Swapping residues in a nanobody against Streptomyces signal peptidase I

The starting design was a 123-residue nanobody, modelled with its CDRs and part of its framework lying against Streptomyces signal peptidase I. All structures and outcomes here came from computation, and no affinity was measured. Numbering runs sequentially along each chain, with no antibody scheme.

Target: MPAVIAGGALVVWARRAFLYSTVEGHSMEPTLYAGDRLLVRRVSAKRLRVGDLVVCPVQLPGGAVFLAPPRETLPRLWVKRLAALAGDPMPPGMVAAGYNGTVPPGAAVLLGDNPAASTDSRAVGPVPLGPVLGRVVWRAGVSRGGSPAARSGG

Starting binder: QVQLVESGGGLVQAGGSLRLSCAASGAISSFWYVTWFRQAPGKEREFVAAVYSSGGSTTYLPSVKGRFTISRDNAKNTVYLQMSSLKPEDTAVYYCGGRKLPSKLGYPSKYYWGQGTQVTVSS

Predicted structure:
């Protein structure tokens, strides 16, 4: 599908392919700060790679996901770094939290860049990849004295 | 292209010491973390110790904590595992591995492995 279709067809395609979101909380500092605006490309699990910043529903222990109620006024989403995929050794932070061996099939390890402020796979274990909505492809920060959106995100 | 090469293994008496080296052909600081693993015959590979490139925080397998020390020397592009008070159960092939820091959004981060160095602790 060409991205240059004029008018309403392009807008509908862009909304299906992308998610716009604003960062809340401190789990990804200093990579992302609260108020940063994110453009997330919706991608299948097969296109995700270690190092991606990903957006997904909040994960629960044992691989369960929190199913948000039908109300869309309170999105329950994580933004985290994809730190390991199936077959990878557990990252050191996971080992410190008691998870050994390799990442199971169909699973990933999602970690916040700010361990002191992040609830992530260290608390809930490896998580299924299926619920991941996409990866961050662009961000714009609010003004914080000399680190504006001009900084390359990728 | 980064390669990891282990050295320093050998035969040592119980209670002895060895220092393993993991030399990187590129900048060791480009790794998110470097990890030592070991694999004894007939056993699964197990985590031993790791060091992050940023901040230098370390993690150890509980059975080696206090006996083994991981450290890095960025100038020599080398990560060391100082092993002391060695026991026969420490006998294994020791591997270093590491995950490169992603440099950009969406850029793949590969896991790199060394070939291993044998450590044998006789009783």
């Amino acid at each position: 599908m060409p991205a240059v279709i004029a008018g309403g067809a392009l807008v509908v395609w862009a909304r299906r392919a992308f998610l716009y979101s604003t960062v809340e909380g401190h789990s990804m500092e200093p990579t992302l700060y609260a108020g940063d605006r994110l453009l997330v490309r919706r991608v299948s699990a097969k296109r995700l790679r270690v190092g991606d910043l990903v957006v997904c529903p909040v994960q629960l222990p044992g691989g369960a996901v929190f199913l948000a109620p039908p109300r869309e006024t309170l999105p329950r989403l994580w933004v985290k770094r994809l730190a390991a995929l199936a077959g990878d050794p557990m990252p050191p932070g996971m080992v410190a939290a008691g998870y050994n061996g390799t990442v199971p099939p169909g699973a990933a390890v999602l970690l916040g860049d700010n361990p002191a402020a992040s609830t992530d796979s260290r608390a809930v274990g490896p998580v299924p990849l299926g619920p991941v909505l996409g990866r961050v492809v662009w961000r714009a920060g609010v003004s914080r004295g000399g680190s504006p959106a001009a900084r390359s995100g990728g | 292209q980064v390669q990891l090469v282990e050295s320093g293994g050998g035969l040592v008496q119980a209670g002895g010491s060895l220092r393993l080296s993991c030399a990187a052909s590129g900048a060791i600081s480009s790794f998110w973390y470097v990890t030592w693993f070991r694999q004894a015959p007939g056993k699964e590979r197990e985590f031993v110790a790791a060091v992050y490139s940023s901040g230098g925080s370390t993690t150890y397998l509980p059975s080696v904590k206090g006996r083994f020390t991981i450290s890095r020397d960025n100038a020599k592009n080398t990560v060391y595992l100082q092993m002391s008070s060695l026991k026969p159960e420490d006998t294994a092939v020791y591997y270093c591995g590491g995950r490169k820091l992603p440099s950009k959004l969406g850029y793949p981060s590969k896991y790199y492995w060394g070939q291993g160095t044998q450590v044998t602790v006789s009783s």

The binder's F37, Y111 and W113 gathered around target P89, while its Y33, F47, A50, Y52 and T59 covered the target stretch from P91 to A96. Binder W32 rested on target R81 and A83. CDR3 ran along target residues R49 to L53, with a backbone hydrogen bond from binder S109 to target V50 and a salt bridge from binder R99 to target D88.

The first design swapped K to G at position 104 and P to G at position 108. K104 had only grazed the target's terminal G153 and G154, and P108 had rested on target R49. Against the start, the variant was predicted to bind far more tightly, and it became the current lead. The backbone of G104 now hydrogen-bonded to target R81, while G108 just brushed target V50. Binder Y107 reached target R135 and binder T59 reached target V95, though W32 left target R81. Glycines may have let the loop settle, and removing a lysine may have eased repulsion from this arginine-rich surface, but neither swap was tested alone.

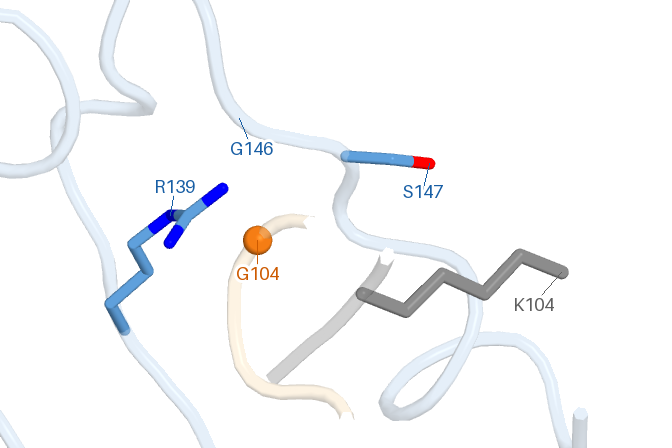
K to G at position 104 near target R139, G146 and S147, with the old binder laid onto the new pose, the old side chain gray, the new one orange and target residues blue. The close-ups each come from a single predicted structure, whose polar contacts are dashed; only those that persist from model to model count as bonds in the text.

Next came Y to F at position 33 with G to D at position 104. Y33 had lain against target P91 and P92, and G104 had made the backbone bond to target R81. This binder underperformed the current lead by a wide margin in the prediction, and no reliable pose emerged. Either losing the tyrosine hydroxyl or putting a charge in the loop could have been responsible.

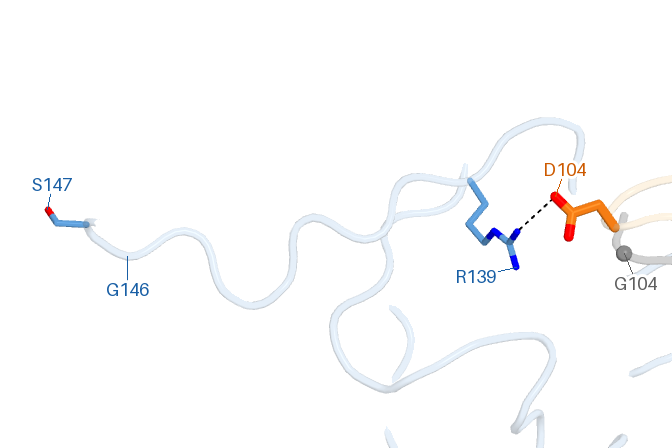
G to D at position 104, with target R139, G146 and S147.

Another design changed only G to S at position 104, the residue whose backbone met target R81. Introducing serine left the predicted affinity about unchanged, and the lead kept its glycine. S104 preserved the bond, and the backbone of binder S103 also reached target R81. A backbone contact needs no particular side chain, which probably explains why a small, neutral one was tolerated.

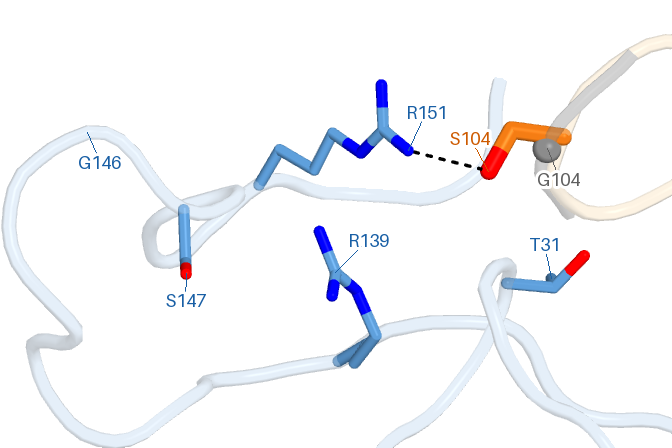
G to S at position 104, with target T31, R139, G146, S147 and R151.

R to F at position 99 replaced the arginine that leaned on target V50 and paired with target D88. The variant's predicted affinity sank far below the lead's, with no trustworthy pose. Phenylalanine could in principle pack against valine, but it offers an aspartate no charge partner, so the missing salt bridge was the likely cause.

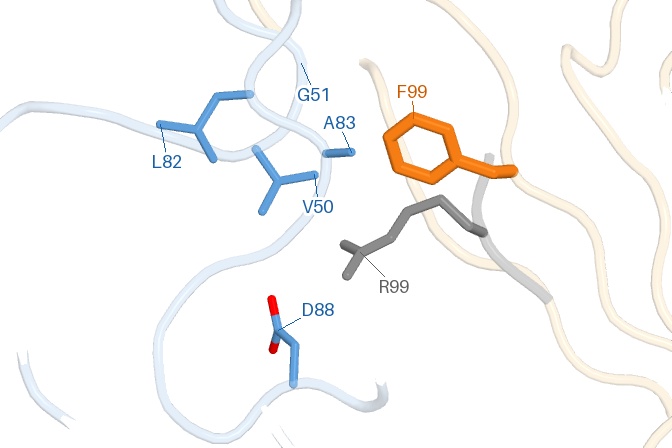
R to F at position 99, with target V50, G51, L82, A83 and D88.

The following design combined Y to M at position 33 with R to W at position 99. The old residues had contacted target P91 and P92, and target V50 and D88, respectively. Under these swaps, computed binding was much worse, and the binder could not be placed with confidence. Methionine lacks the flat ring that stacks well on proline, and tryptophan cannot form a salt bridge, so both may have contributed.

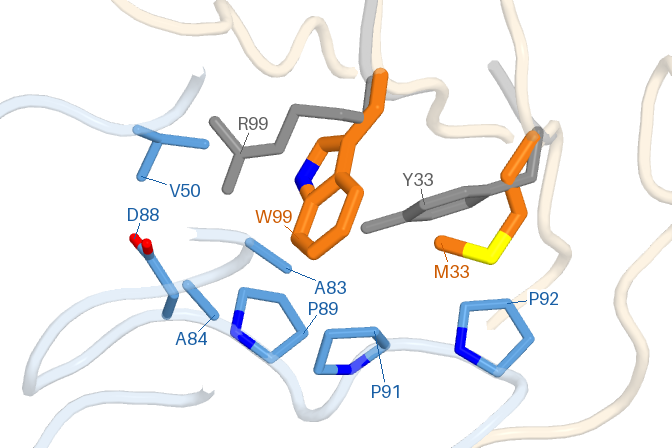
R to W at position 99 and Y to M at position 33, laid onto the earlier design's pose, with target V50, A83, A84, D88, P89, P91 and P92.

R to Q at position 99 put a neutral, polar side chain in place of the arginine contacting target V50 and D88. It appeared severely detrimental to predicted binding and gave no dependable pose. Glutamine can donate hydrogen bonds but is shorter and uncharged. Together with the phenylalanine result, this suggested that the site needed arginine's charge, its reach or both.

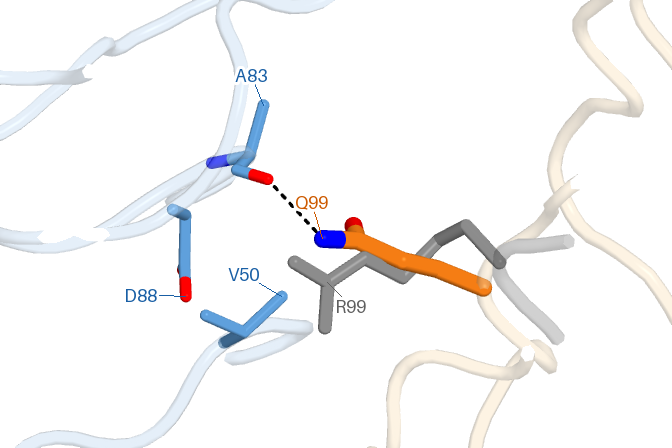
R to Q at position 99, with target V50, A83 and D88.

Then came L to V at position 105, where the lead's leucine nestled against target L53, V136 and W138. Set against the lead, the variant was predicted to bind far more weakly. V105 touched target V136 and V137 but no longer L53 or W138, and binder Y107 came off target R135. Valine is hydrophobic too, but it was probably too short to span this patch of strand residues.

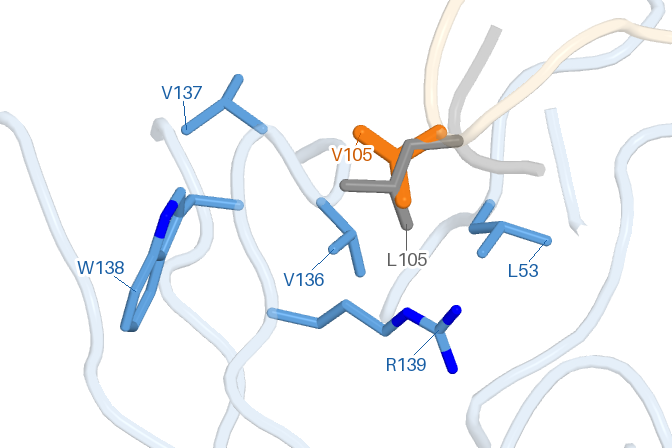
L to V at position 105, with target L53, V136, V137, W138 and R139.

One design paired L to G at position 105 with Y to S at position 107. L105 had occupied the target's L53, V136 and W138 patch, and Y107 had lain on target R49 and R135. This binder was predicted to underperform the lead. G105 made no lasting contact, while S107 kept target R49 and hydrogen-bonded to target D52. Binder W32 regained target R81, but P102 and G104 lost it, and T59 left target V95. Emptying the hydrophobic patch plausibly cost more than the new bond returned, although the two effects could not be separated.

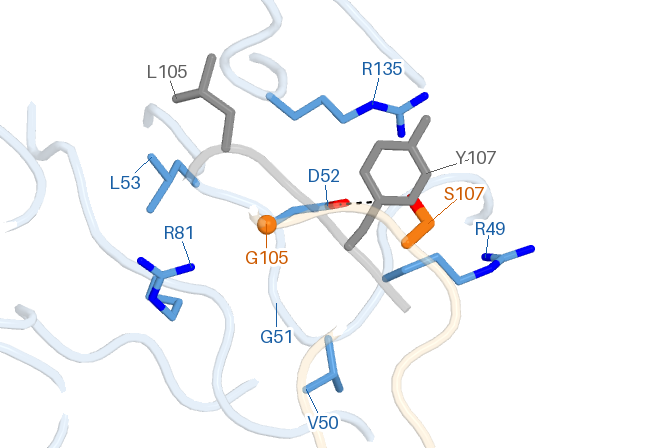
Y to S at position 107 and L to G at position 105, with target R49, V50, G51, D52, L53, R81 and R135.

In CDR2, Y to N at position 52 was tried with T to Y at position 59. Y52 had packed against target P92 and hydrogen-bonded to the backbone of target G93, while T59 had touched target V95 and A96. Introducing the pair sharply decreased the predicted affinity. N52 held no stable contact, and Y59 lay on target P92, G93 and A96 without restoring the hydrogen bond. Binder W32 gained target R81, and Y107 lost target R135. A ring at position 59 apparently could not stand in for one at 52, though Y59 may also have done harm itself.

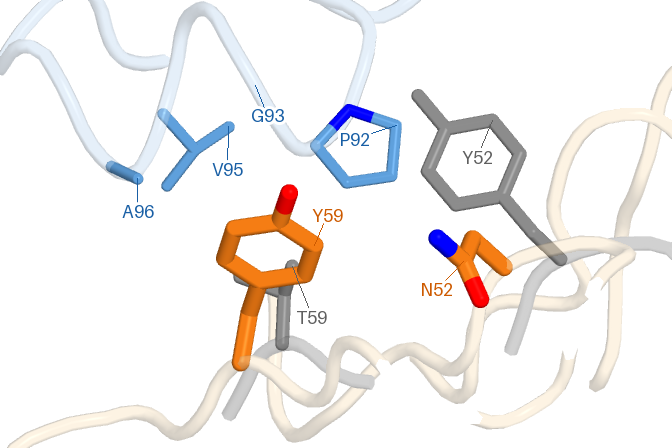
T to Y at position 59 and Y to N at position 52, with target P92, G93, V95 and A96.

G to Y at position 104 came with Y to V at position 111. G104 had bonded to target R81 through its backbone, and Y111 had been one of the rings on target P89. The variant's computed affinity fell far below the lead's, and no credible pose was found. Crowding at 104, thinner packing at 111 or both could explain it.

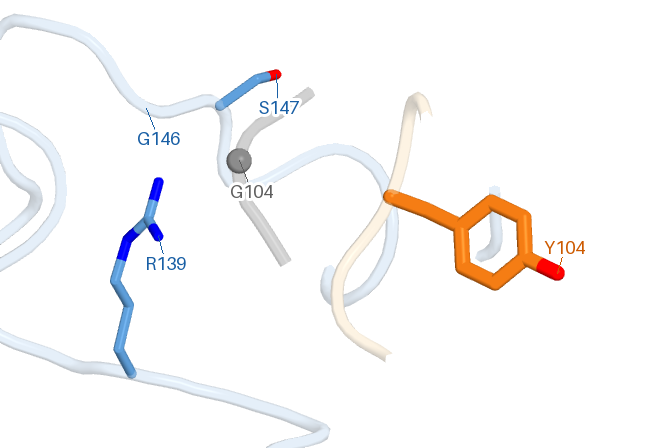
G to Y at position 104, laid onto the earlier design's pose, with target R139, G146 and S147.

Y to G at position 107 removed the ring that rested on target R49 and R135. Under this swap, predicted binding was better, and the design became the current lead, carrying glycines at 104, 107 and 108. The G107 backbone hydrogen-bonded to the backbone of target G51 and also to target D52. Binder L105 gained a backbone bond with target L53 and now sat on target V136, V137 and W138, while T59 let go of target V95. Dropping the side chain seemingly let the loop lie close enough to pair with the edge of the target's strand.

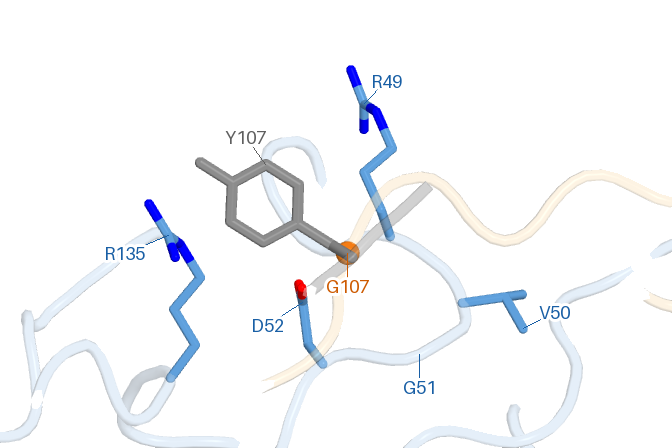
Y to G at position 107, with target R49, V50, G51, D52 and R135.

The next design made S to P at position 103 and G to S at position 107. S103 had had no consistent target contact, and G107 had bonded to target G51 and D52. The pair appeared detrimental to predicted binding. P103 made no steady contact either, and S107 bonded only to target D52. Binder L105 traded its backbone bond with target L53 for one to target R135, P102 left target G51, and L101 met target R81. Either a stiffening proline or a side chain at 107 could have disturbed the backbone pairing.

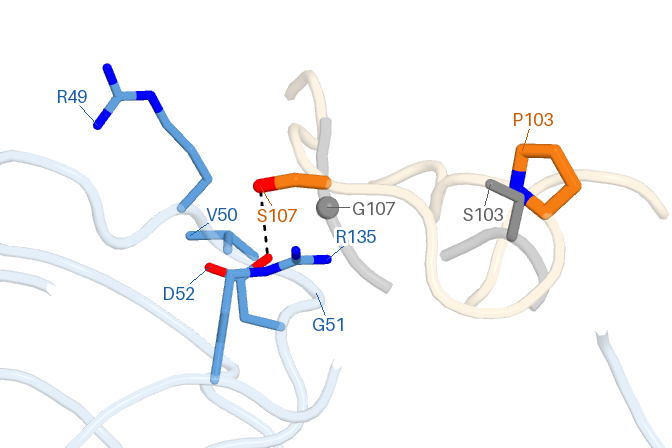
G to S at position 107 and S to P at position 103, with target R49, V50, G51, D52 and R135.

L to G at position 105 was then tried alone, replacing the leucine that paired with the backbone of target L53 and covered target V136, V137 and W138. Compared with the lead, the variant was expected to bind much more weakly. G105 lost steady contact, and binder G107 lost its bond to target G51. Since glycine can make the same backbone bonds, the leucine side chain had probably been anchoring this whole segment.

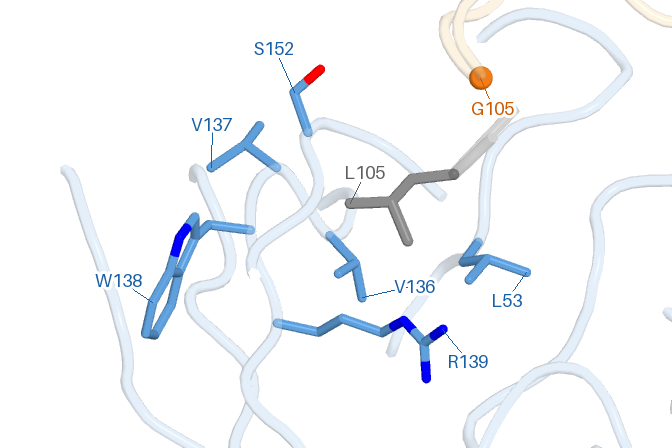
L to G at position 105, with target L53, V136, V137, W138, R139 and S152.

G to D at position 107 was combined with G to S at position 108. G107 had bonded to target G51 and D52, while G108 had merely skimmed target R49 and V50. This binder fell far short of the lead in the prediction. D107 only grazed target R49, S108 only grazed target V50, and binder L105 lost its bond with target L53. Aspartate may have been repelled by target D52, and either new side chain could have restricted the loop's shape.

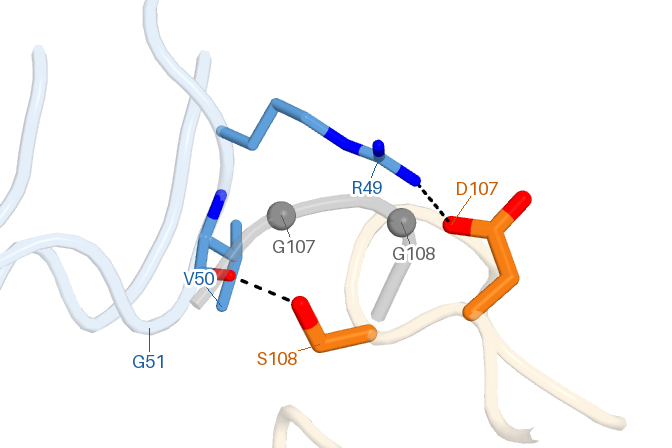
G to D at position 107 and G to S at position 108, with the old binder laid onto the new pose and target R49, V50 and G51.

L to W at position 105 enlarged the residue that bonded to target L53 and packed against target V136, V137 and W138. Introducing tryptophan left the computed affinity about the same, so the lead kept leucine. W105 spread across target L53, V136 to R139 and R151 to G153, but its own backbone bond to L53 disappeared, as did the one from binder G107 to target G51. Wider packing probably offset poorer backbone pairing.

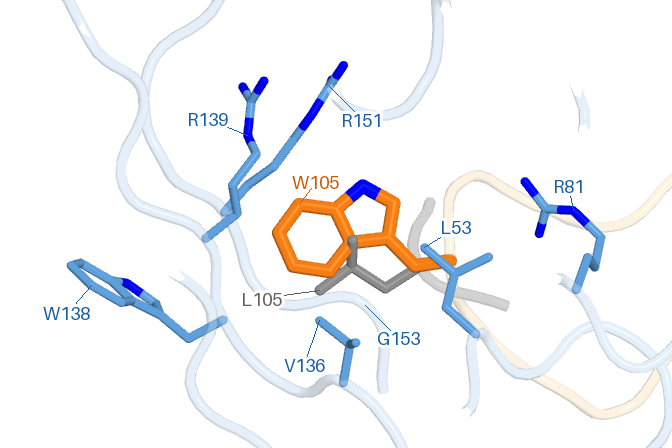
L to W at position 105, with target L53, R81, V136, W138, R139, R151 and G153.

L to M at position 105 was paired with Y to N at position 111. L105 had held target L53 and V136 to W138, and Y111 had rested on target P89. The variant's predicted affinity dropped far below the lead's, with no convincing pose. Methionine resembles leucine in size and hydrophobicity, which made the lost ring at 111 the likelier suspect, but neither swap was isolated.

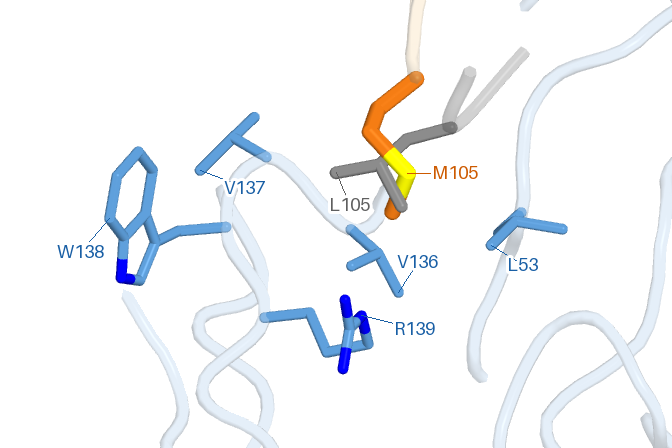
L to M at position 105, with target L53, V136, V137, W138 and R139.

The best design overall carried K to G at position 104, Y to G at position 107 and P to G at position 108. It had a confidently modelled interface and was predicted to bind far better than the start.

Final binder: QVQLVESGGGLVQAGGSLRLSCAASGAISSFWYVTWFRQAPGKEREFVAAVYSSGGSTTYLPSVKGRFTISRDNAKNTVYLQMSSLKPEDTAVYYCGGRKLPSGLGGGSKYYWGQGTQVTVSS

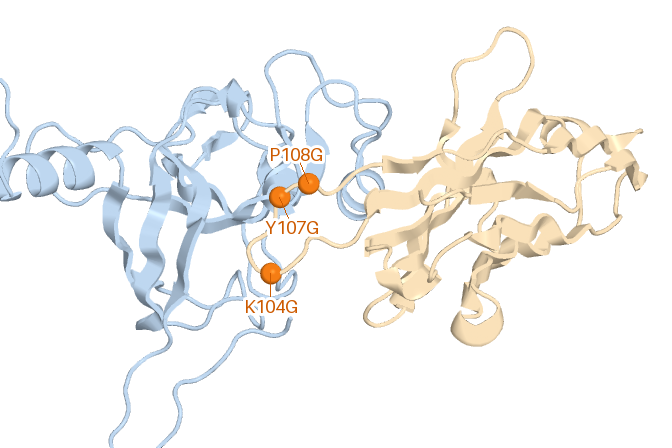
The whole final complex, with the target pale blue, the binder pale orange and the side chains that differ from the start as orange spheres.

For this target, the predictions favored a CDR3 that could lay its backbone along target V50 to L53 through binder positions 105, 107 and 109. That meant glycine at 107, glycine or serine at 104, and glycine at 108, although that last swap was never isolated. They also favored two side-chain anchors: arginine at binder 99 for target D88, and a large hydrophobic residue at 105 for the patch around target V136 to W138, where leucine and tryptophan served about equally.

Binder F37, Y111 and W113 supplied the aromatic packing on target P89, and Y33 and Y52 did so around target P92. Every design that replaced one of those tyrosines was predicted to do far worse, though always alongside another swap. The clearest things to avoid were an uncharged residue at 99, a small one at 105 and a bulky ring at 107. Aspartate at 104 or 107, tyrosine at 104 and proline at 103 were also suspect, on the weaker evidence of paired swaps.